# Antibody mutations at the surface of a GFA family protein

The binder, an antibody Fv, covered a surface of strands and loops on a GFA family protein from Parvibaculum sp. This surface combined a hydrophobic patch, a stretch of glycines and polar residues, and exposed charges of both signs.

Target sequence: MTVPFSGGCQCGAVRYEVSAEPLAVFLCHCRACQYESAGGPSVVVMVPEPAFKMTGTPKGHTVIADSGTPTTRCFCGECGTPLFGKPSGDFPFVMLRAGSMDDASWLKPHSTIWVSSAQPWAAISDDIPRFEGNPVM

Starting antibody: VH: QVQLQQSGPELVRPGASVKISCKASGYTDYFEGLNWVKQRPGQGLEWIGWIIALDDVTKYNEKFKGKATLTVDKSSSTAFMQLSSLTSEDSAVYFCATRQTSSGEYWGQGTTVTVSS VL: DIVMTQAAFSNPVTLGTSASISCRSSKSLKQYFNVVPLYWYLQRPGQSPQLLIYRASNLESGVPDRFSGSGSGTDFALRISRVEAEDVGVYYCGQYEDGTLTFGTGTKLELK

A model of the two together, with the target as the first chain:
């Protein structure tokens, strides 16, 4: 059962529930994702914002994504767990970090993005589409 | 229900500063920007800037850099805009506004600032 | 910087007939995942702006379905299928790209 699904930070101070299936799952190698994950790729799960409900208050840090769009990276202020990113501009999606999901075992990656900045030691599968930057629609 | 309640009208002298407030109540996404908008009498809408309450990051319209300063007090759920070195061109209604994509868009009632000698 | 252009006045309309208000951007608006950051507002005299249409074509909750939005790239339109007296006011388009909000110059809807 993949819907609804839940997640949160390691300490439990921030929790969320999502009432819709993911719209996409990306393996992202952009530099911002490398800083956040301390590695690469970051497993990014795109969900509709109306389906996302959260309790607790994360901390945030706003950066300019490689695409030029300001993005707020949200994390637990108590335990440091990265939770999600929220692009500015009334972007109607929440970009979850799969590591914050209670059960991420059912996720199926759709594509690998920002391979142009991928580290040479990162394994990149040939089984799904690759994009040098953001995916082409 | 989200509400944005703005401070009352201000009558100020040229060269002074004014600080107006926008208090949010209800459930507010702190990672969405809170925008400030200027409207002079009989004129259109002009974006001043936004602030993200979660980390205090701001973006300003170039026209308003040095004129407007945006801040937030998260403990009171109140945003502020300070206007400095006031001139008659600053006489306007000022709105705060935010879009909460899961629940809609909300506008404050407006704060009239009148700059007169 | 993106400039959003509107005519200052609509063609005058009779109550119950349709109206269309145009908005043109100085450059093509970016589209990410089928999201076009284009908005339509109505401001009635003495009131705050009211959002009608978000992301080019989506009707805001509580707004009558006689309002619709269309367009892409540089050309956008708001349509009112049956104009009512409460629809009188100034219509603004707005765009939000790269963290910058820009309003159109406003179009006053007039009745005959």

Binder residues are labelled HC (heavy chain) or LC (light chain), and all others belong to the target. Numbering is sequential along each chain rather than by an antibody scheme. All structures and effects came from a predictive model, and binding was never measured. Each trial was compared with the parent sequence, the best design up to that point.

## HC Val57 to Ala

HC Val57 to Ala was predicted to improve binding. Both side chains packed against Thr62, and HC Phe31 gained contact with Cys74. The smaller residue may have let the heavy chain settle more comfortably. This mutation entered the parent sequence.

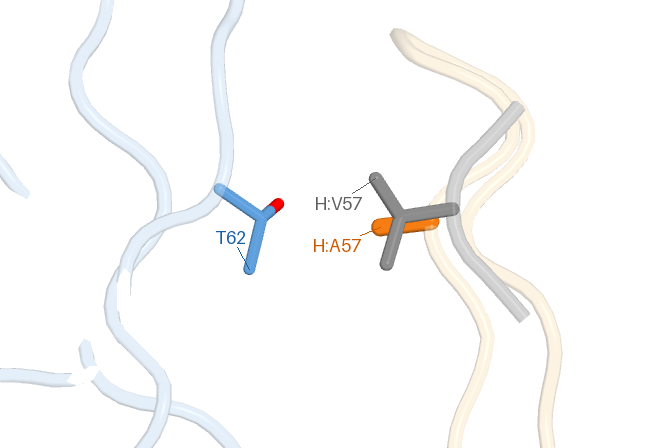
HC Val57 to Ala beside Thr62, with the old side chain gray, the new one orange and target residues blue. Dashes in these pictures mark polar contacts in a single prediction; only those that persist from model to model count as bonds in the text.

## HC Leu54 to Phe and HC Ala57 to Ser

Changing HC Leu54 to Phe and HC Ala57 to Ser impaired predicted binding. Leucine had rested on Gly60, whereas phenylalanine also reached Pro58, Lys59, Thr72 and Cys74. Serine added a hydrogen bond to Thr62. However, HC Asp55 lost its packing on Gly60 and His61, suggesting that the added bulk displaced a useful neighbour. The pair was dropped.

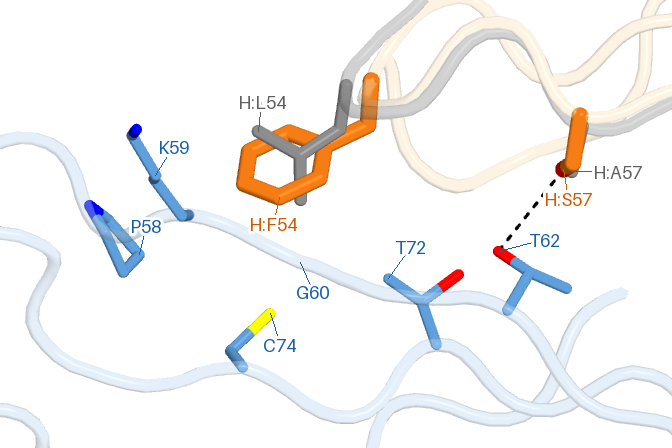
HC Leu54 to Phe and HC Ala57 to Ser, with Pro58, Lys59, Gly60, Thr62, Thr72 and Cys74.

## LC Tyr39 to Glu

LC Tyr39 to Glu was predicted to impair binding and was not kept. Tyrosine had packed on Asp90 and hydrogen-bonded to it. Glutamate lost both interactions and placed a negative charge beside the aspartate, probably causing repulsion.

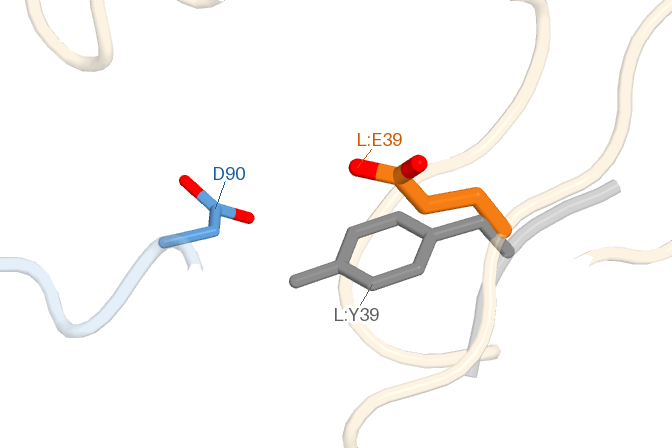
LC Tyr39 to Glu beside Asp90.

## LC Arg55 to Leu

With LC Arg55 changed to Leu, predicted binding was greatly impaired. Arginine had formed a salt bridge with Asp90 and packed on Pro92. Leucine touched Pro92 and Phe93 but offered no charge. HC Arg99 also exchanged its salt bridge with Asp90 for one with Glu49, while HC Glu105 came near Asp90. Leaving that aspartate without its positive partners was the likely cost, and the parent sequence stood.

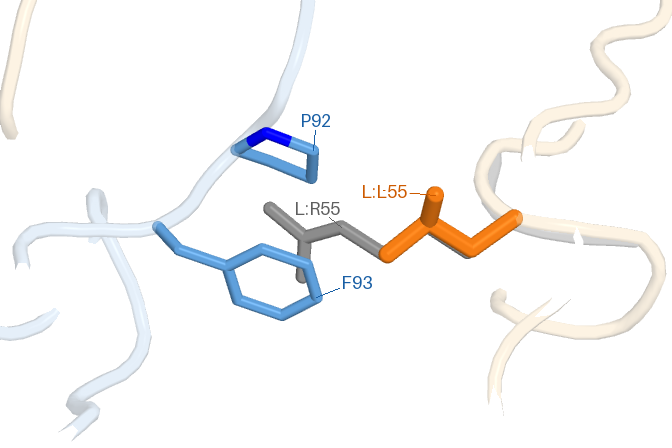
LC Arg55 to Leu near Pro92 and Phe93, with the old binder superimposed on the new pose.

## HC Ile52 to Val and HC Arg99 to Lys

Together, HC Ile52 to Val and HC Arg99 to Lys were predicted to impair binding. Valine, like isoleucine, only grazed Thr62 and Thr72. Lysine gave up arginine's salt bridge with Asp90, instead hydrogen-bonding to the Gly89 backbone near the like-charged Lys86. Retaining the positive charge without its pairing was apparently insufficient. Neither mutation was kept.

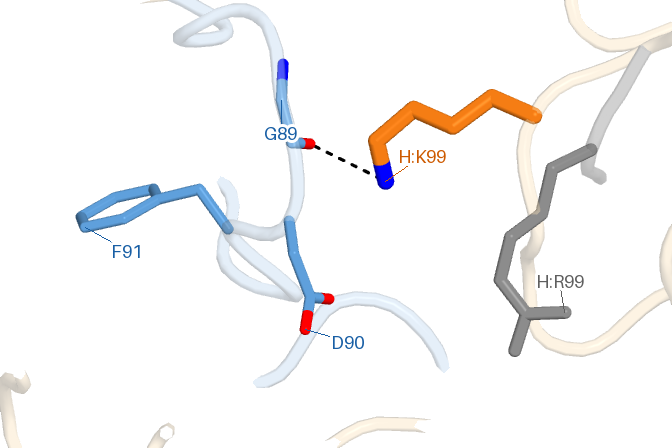
HC Arg99 to Lys with Gly89, Asp90 and Phe91.

## HC Phe31 to Trp, HC Trp50 to Asn and HC Ile52 to Thr

The model predicted impaired binding for HC Phe31 to Trp, HC Trp50 to Asn and HC Ile52 to Thr combined. HC Phe31 had packed on Cys74, Phe84 and Lys86, and HC Trp50 on Pro70, but none of the replacements held a stable contact. The antibody shifted, and HC Arg99 lost its salt bridge with Asp90. The set was discarded, with no single cause identifiable.

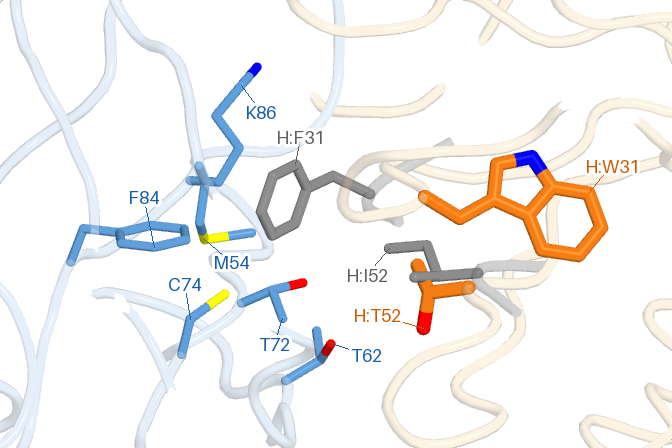
HC Phe31 to Trp and HC Ile52 to Thr, with Thr62, Thr72, Cys74, Phe84 and Lys86.

## HC Ala57 to Ser, HC Thr101 to Pro and LC Tyr39 to Leu

Combining HC Ala57 to Ser, HC Thr101 to Pro and LC Tyr39 to Leu severely impaired predicted binding. Serine again hydrogen-bonded to Thr62, and proline preserved the packing on Glu49. Leucine, which has no hydroxyl, lost the tyrosine's hold on Asp90. That loss plausibly contributed, though proline could also have constrained its loop. None was carried forward.

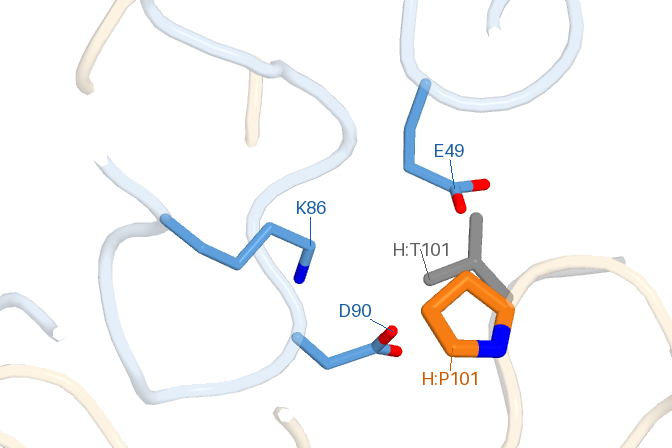
HC Thr101 to Pro with Glu49, Lys86 and Asp90.

## LC Tyr32 to Pro

LC Tyr32 to Pro left predicted binding essentially unchanged. Tyrosine had only brushed Phe91, Asn134 and Pro135, and proline still brushed the first two, so there was probably little to lose. The parent sequence kept tyrosine.

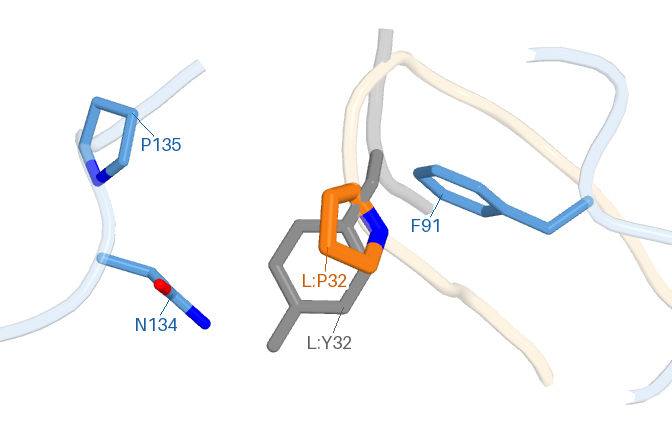
LC Tyr32 to Pro near Phe91, Asn134 and Pro135.

## HC Tyr30 to Leu, HC Phe31 to Leu and HC Trp50 to Tyr

HC Tyr30 to Leu, HC Phe31 to Leu and HC Trp50 to Tyr together made little difference to predicted binding. HC position 30 had no lasting contact either way. HC Leu31 still packed on Phe84 and Lys86, trading Cys74 for Thr72, while HC Tyr50 touched Pro70 more lightly than tryptophan had. An aromatic ring thus seemed dispensable at HC position 31. The set was not adopted.

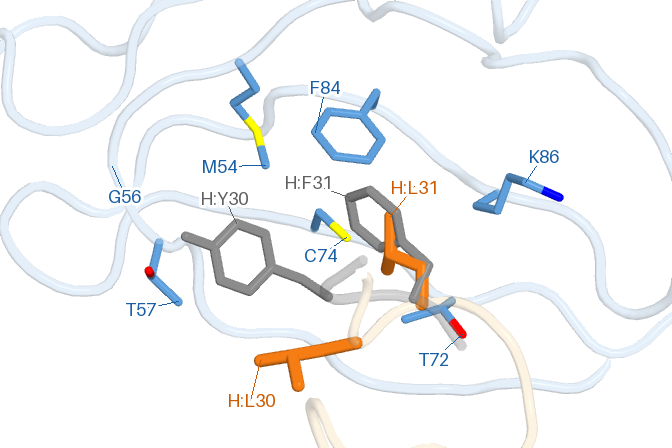
HC Tyr30 to Leu and HC Phe31 to Leu, with Thr72, Cys74, Phe84 and Lys86.

## HC Ala57 to Thr and LC Phe33 to Thr

A large impairment of binding was predicted for HC Ala57 to Thr with LC Phe33 to Thr, and both were dropped. The antibody could not be placed reliably, so the new contacts were unknown. LC Phe33 had covered Phe26, Met46, Phe93 and Met137, a hydrophobic patch that a small polar residue would probably fill poorly. HC Thr57 also restored a branched side chain where alanine had met Thr62, and may have shared the cost.

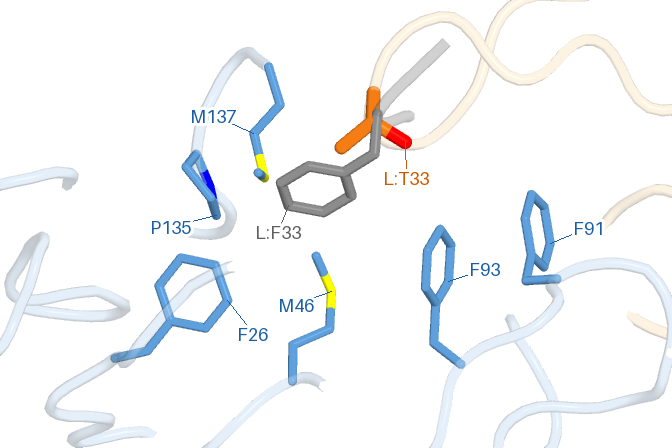
LC Phe33 to Thr with Phe26, Met46, Phe93 and Met137.

## HC Phe31 to Thr and LC Pro37 to Leu

HC Phe31 to Thr with LC Pro37 to Leu was predicted to improve binding greatly. Threonine gave up Cys74 and Phe84 but still packed on Lys86 and now hydrogen-bonded to it. Leucine reached Gly89, Asp90 and Phe91, where proline had made no stable contact. HC Asp29 also gained a salt bridge with Lys86, and LC Lys30 a hydrogen bond to the Ser67 backbone. Better polar partners for Lys86 and added loop packing could each have helped. Both mutations joined the parent sequence.

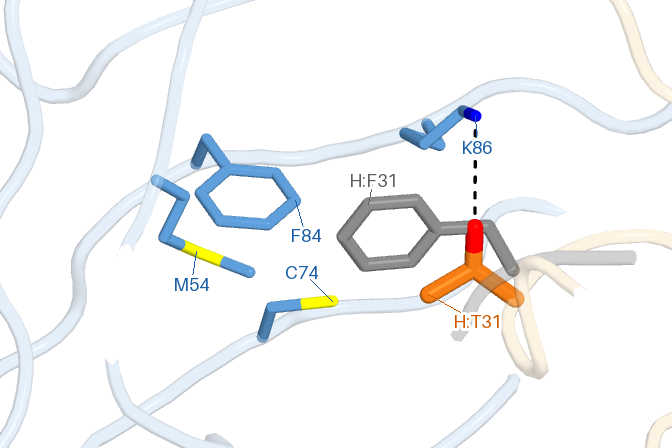
HC Phe31 to Thr with Cys74, Phe84 and Lys86.

## HC Ser103 to Thr, LC Ala56 to Val and LC Tyr96 to Phe

Predicted binding improved with HC Ser103 to Thr, LC Ala56 to Val and LC Tyr96 to Phe, and all were carried forward. The first two positions had no lasting target contact before or after. Phenylalanine retained tyrosine's packing on Ser88 and Gly89 but lost its hydrogen bond to Ser88, while LC Leu37 lost contact with Gly89 and Asp90. These contacts did not account for the gain.

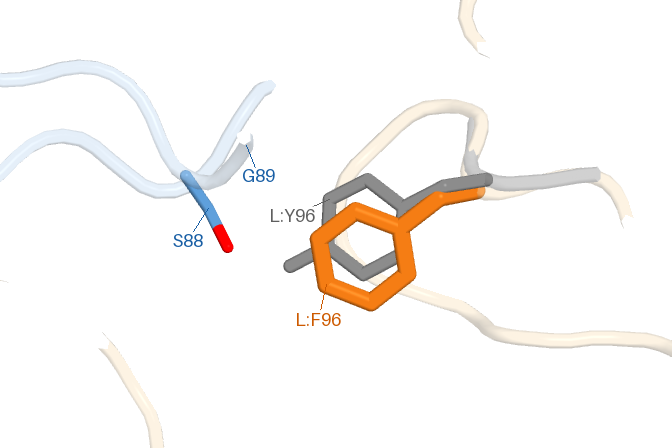
LC Tyr96 to Phe beside Ser88 and Gly89.

## LC Tyr54 to Asn

The framework mutation LC Tyr54 to Asn was predicted to impair binding. Both side chains only skimmed Asp90, but LC Tyr39 lost its hydrogen bond to that residue, HC Thr101 lost its packing there, and negatively charged LC Glu60 moved close. The ring may have helped organize the residues around the aspartate, and it stayed in the parent sequence.

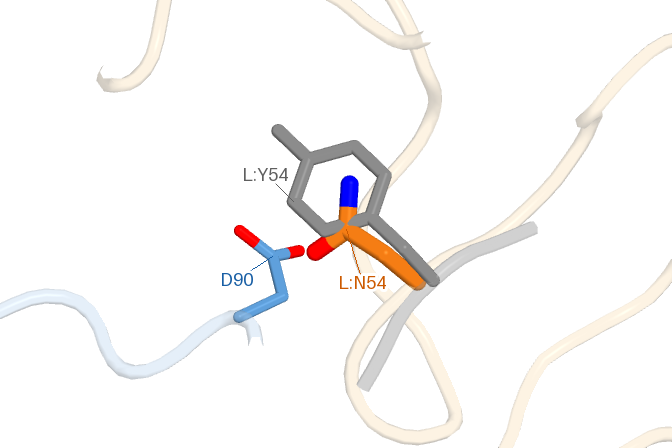
LC Tyr54 to Asn near Asp90.

## HC Leu54 to Val, LC Phe33 to Tyr and LC Leu37 to Asn

HC Leu54 to Val, LC Phe33 to Tyr and LC Leu37 to Asn together sharply impaired predicted binding. Valine kept the packing on Lys59 and Gly60. Tyrosine stayed on the hydrophobic patch but lost Ile113 and Asn134, perhaps because its hydroxyl fitted poorly. Asparagine exchanged packing on Phe91 for contact with Asp90, including a backbone hydrogen bond. The hydrogen bonds from LC Tyr39 to Asp90 and LC Lys30 to Ser67 disappeared. Added polarity at nonpolar contacts was a plausible cause, and the set was discarded.

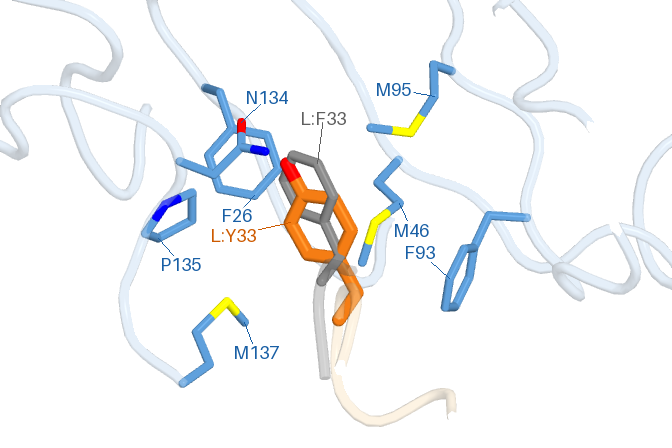
LC Phe33 to Tyr with Phe26, Met46, Phe93, Met95, Asn134, Pro135 and Met137.

## The resulting design

The best design came from trial 12. It carried HC Thr31, Ala57 and Thr103 with LC Leu37, Val56 and Phe96. It was predicted to bind far better than the starting antibody, with a confidently modelled interface.

Final antibody: VH: QVQLQQSGPELVRPGASVKISCKASGYTDYTEGLNWVKQRPGQGLEWIGWIIALDDATKYNEKFKGKATLTVDKSSSTAFMQLSSLTSEDSAVYFCATRQTSTGEYWGQGTTVTVSS VL: DIVMTQAAFSNPVTLGTSASISCRSSKSLKQYFNVVLLYWYLQRPGQSPQLLIYRVSNLESGVPDRFSGSGSGTDFALRISRVEAEDVGVYYCGQFEDGTLTFGTGTKLELK

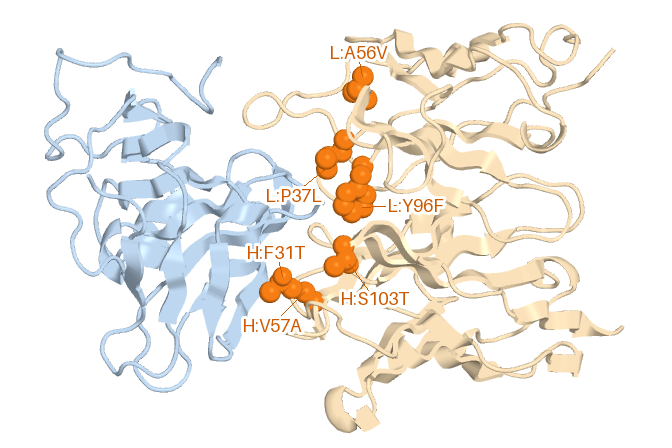
The final complex, with the target pale blue, the binder pale orange and side chains differing from the start as orange spheres.

## What the target wants from a binder

The predictions favored surrounding Asp90 with positive charges and hydrogen-bond donors: LC Arg55, HC Arg99 and LC Tyr39, apparently supported by LC Tyr54. They disfavored an acid at LC position 39 or loss of the charge at LC position 55.

They also favored nonpolar cover, with LC Phe33 on the patch around Phe26, Met46, Phe93 and Met137, and LC Leu37 on Phe91. Designs with more polar residues there fared much worse, though always alongside other mutations.

Near Lys86, the best model used a small polar residue, HC Thr31, and an acidic partner, HC Glu32. Near Thr62, the predictions favored a small side chain at HC position 57 beside the hydrogen-bonding HC Asp55. Extra bulk or new hydrogen bonds did not reliably help when established contacts were lost.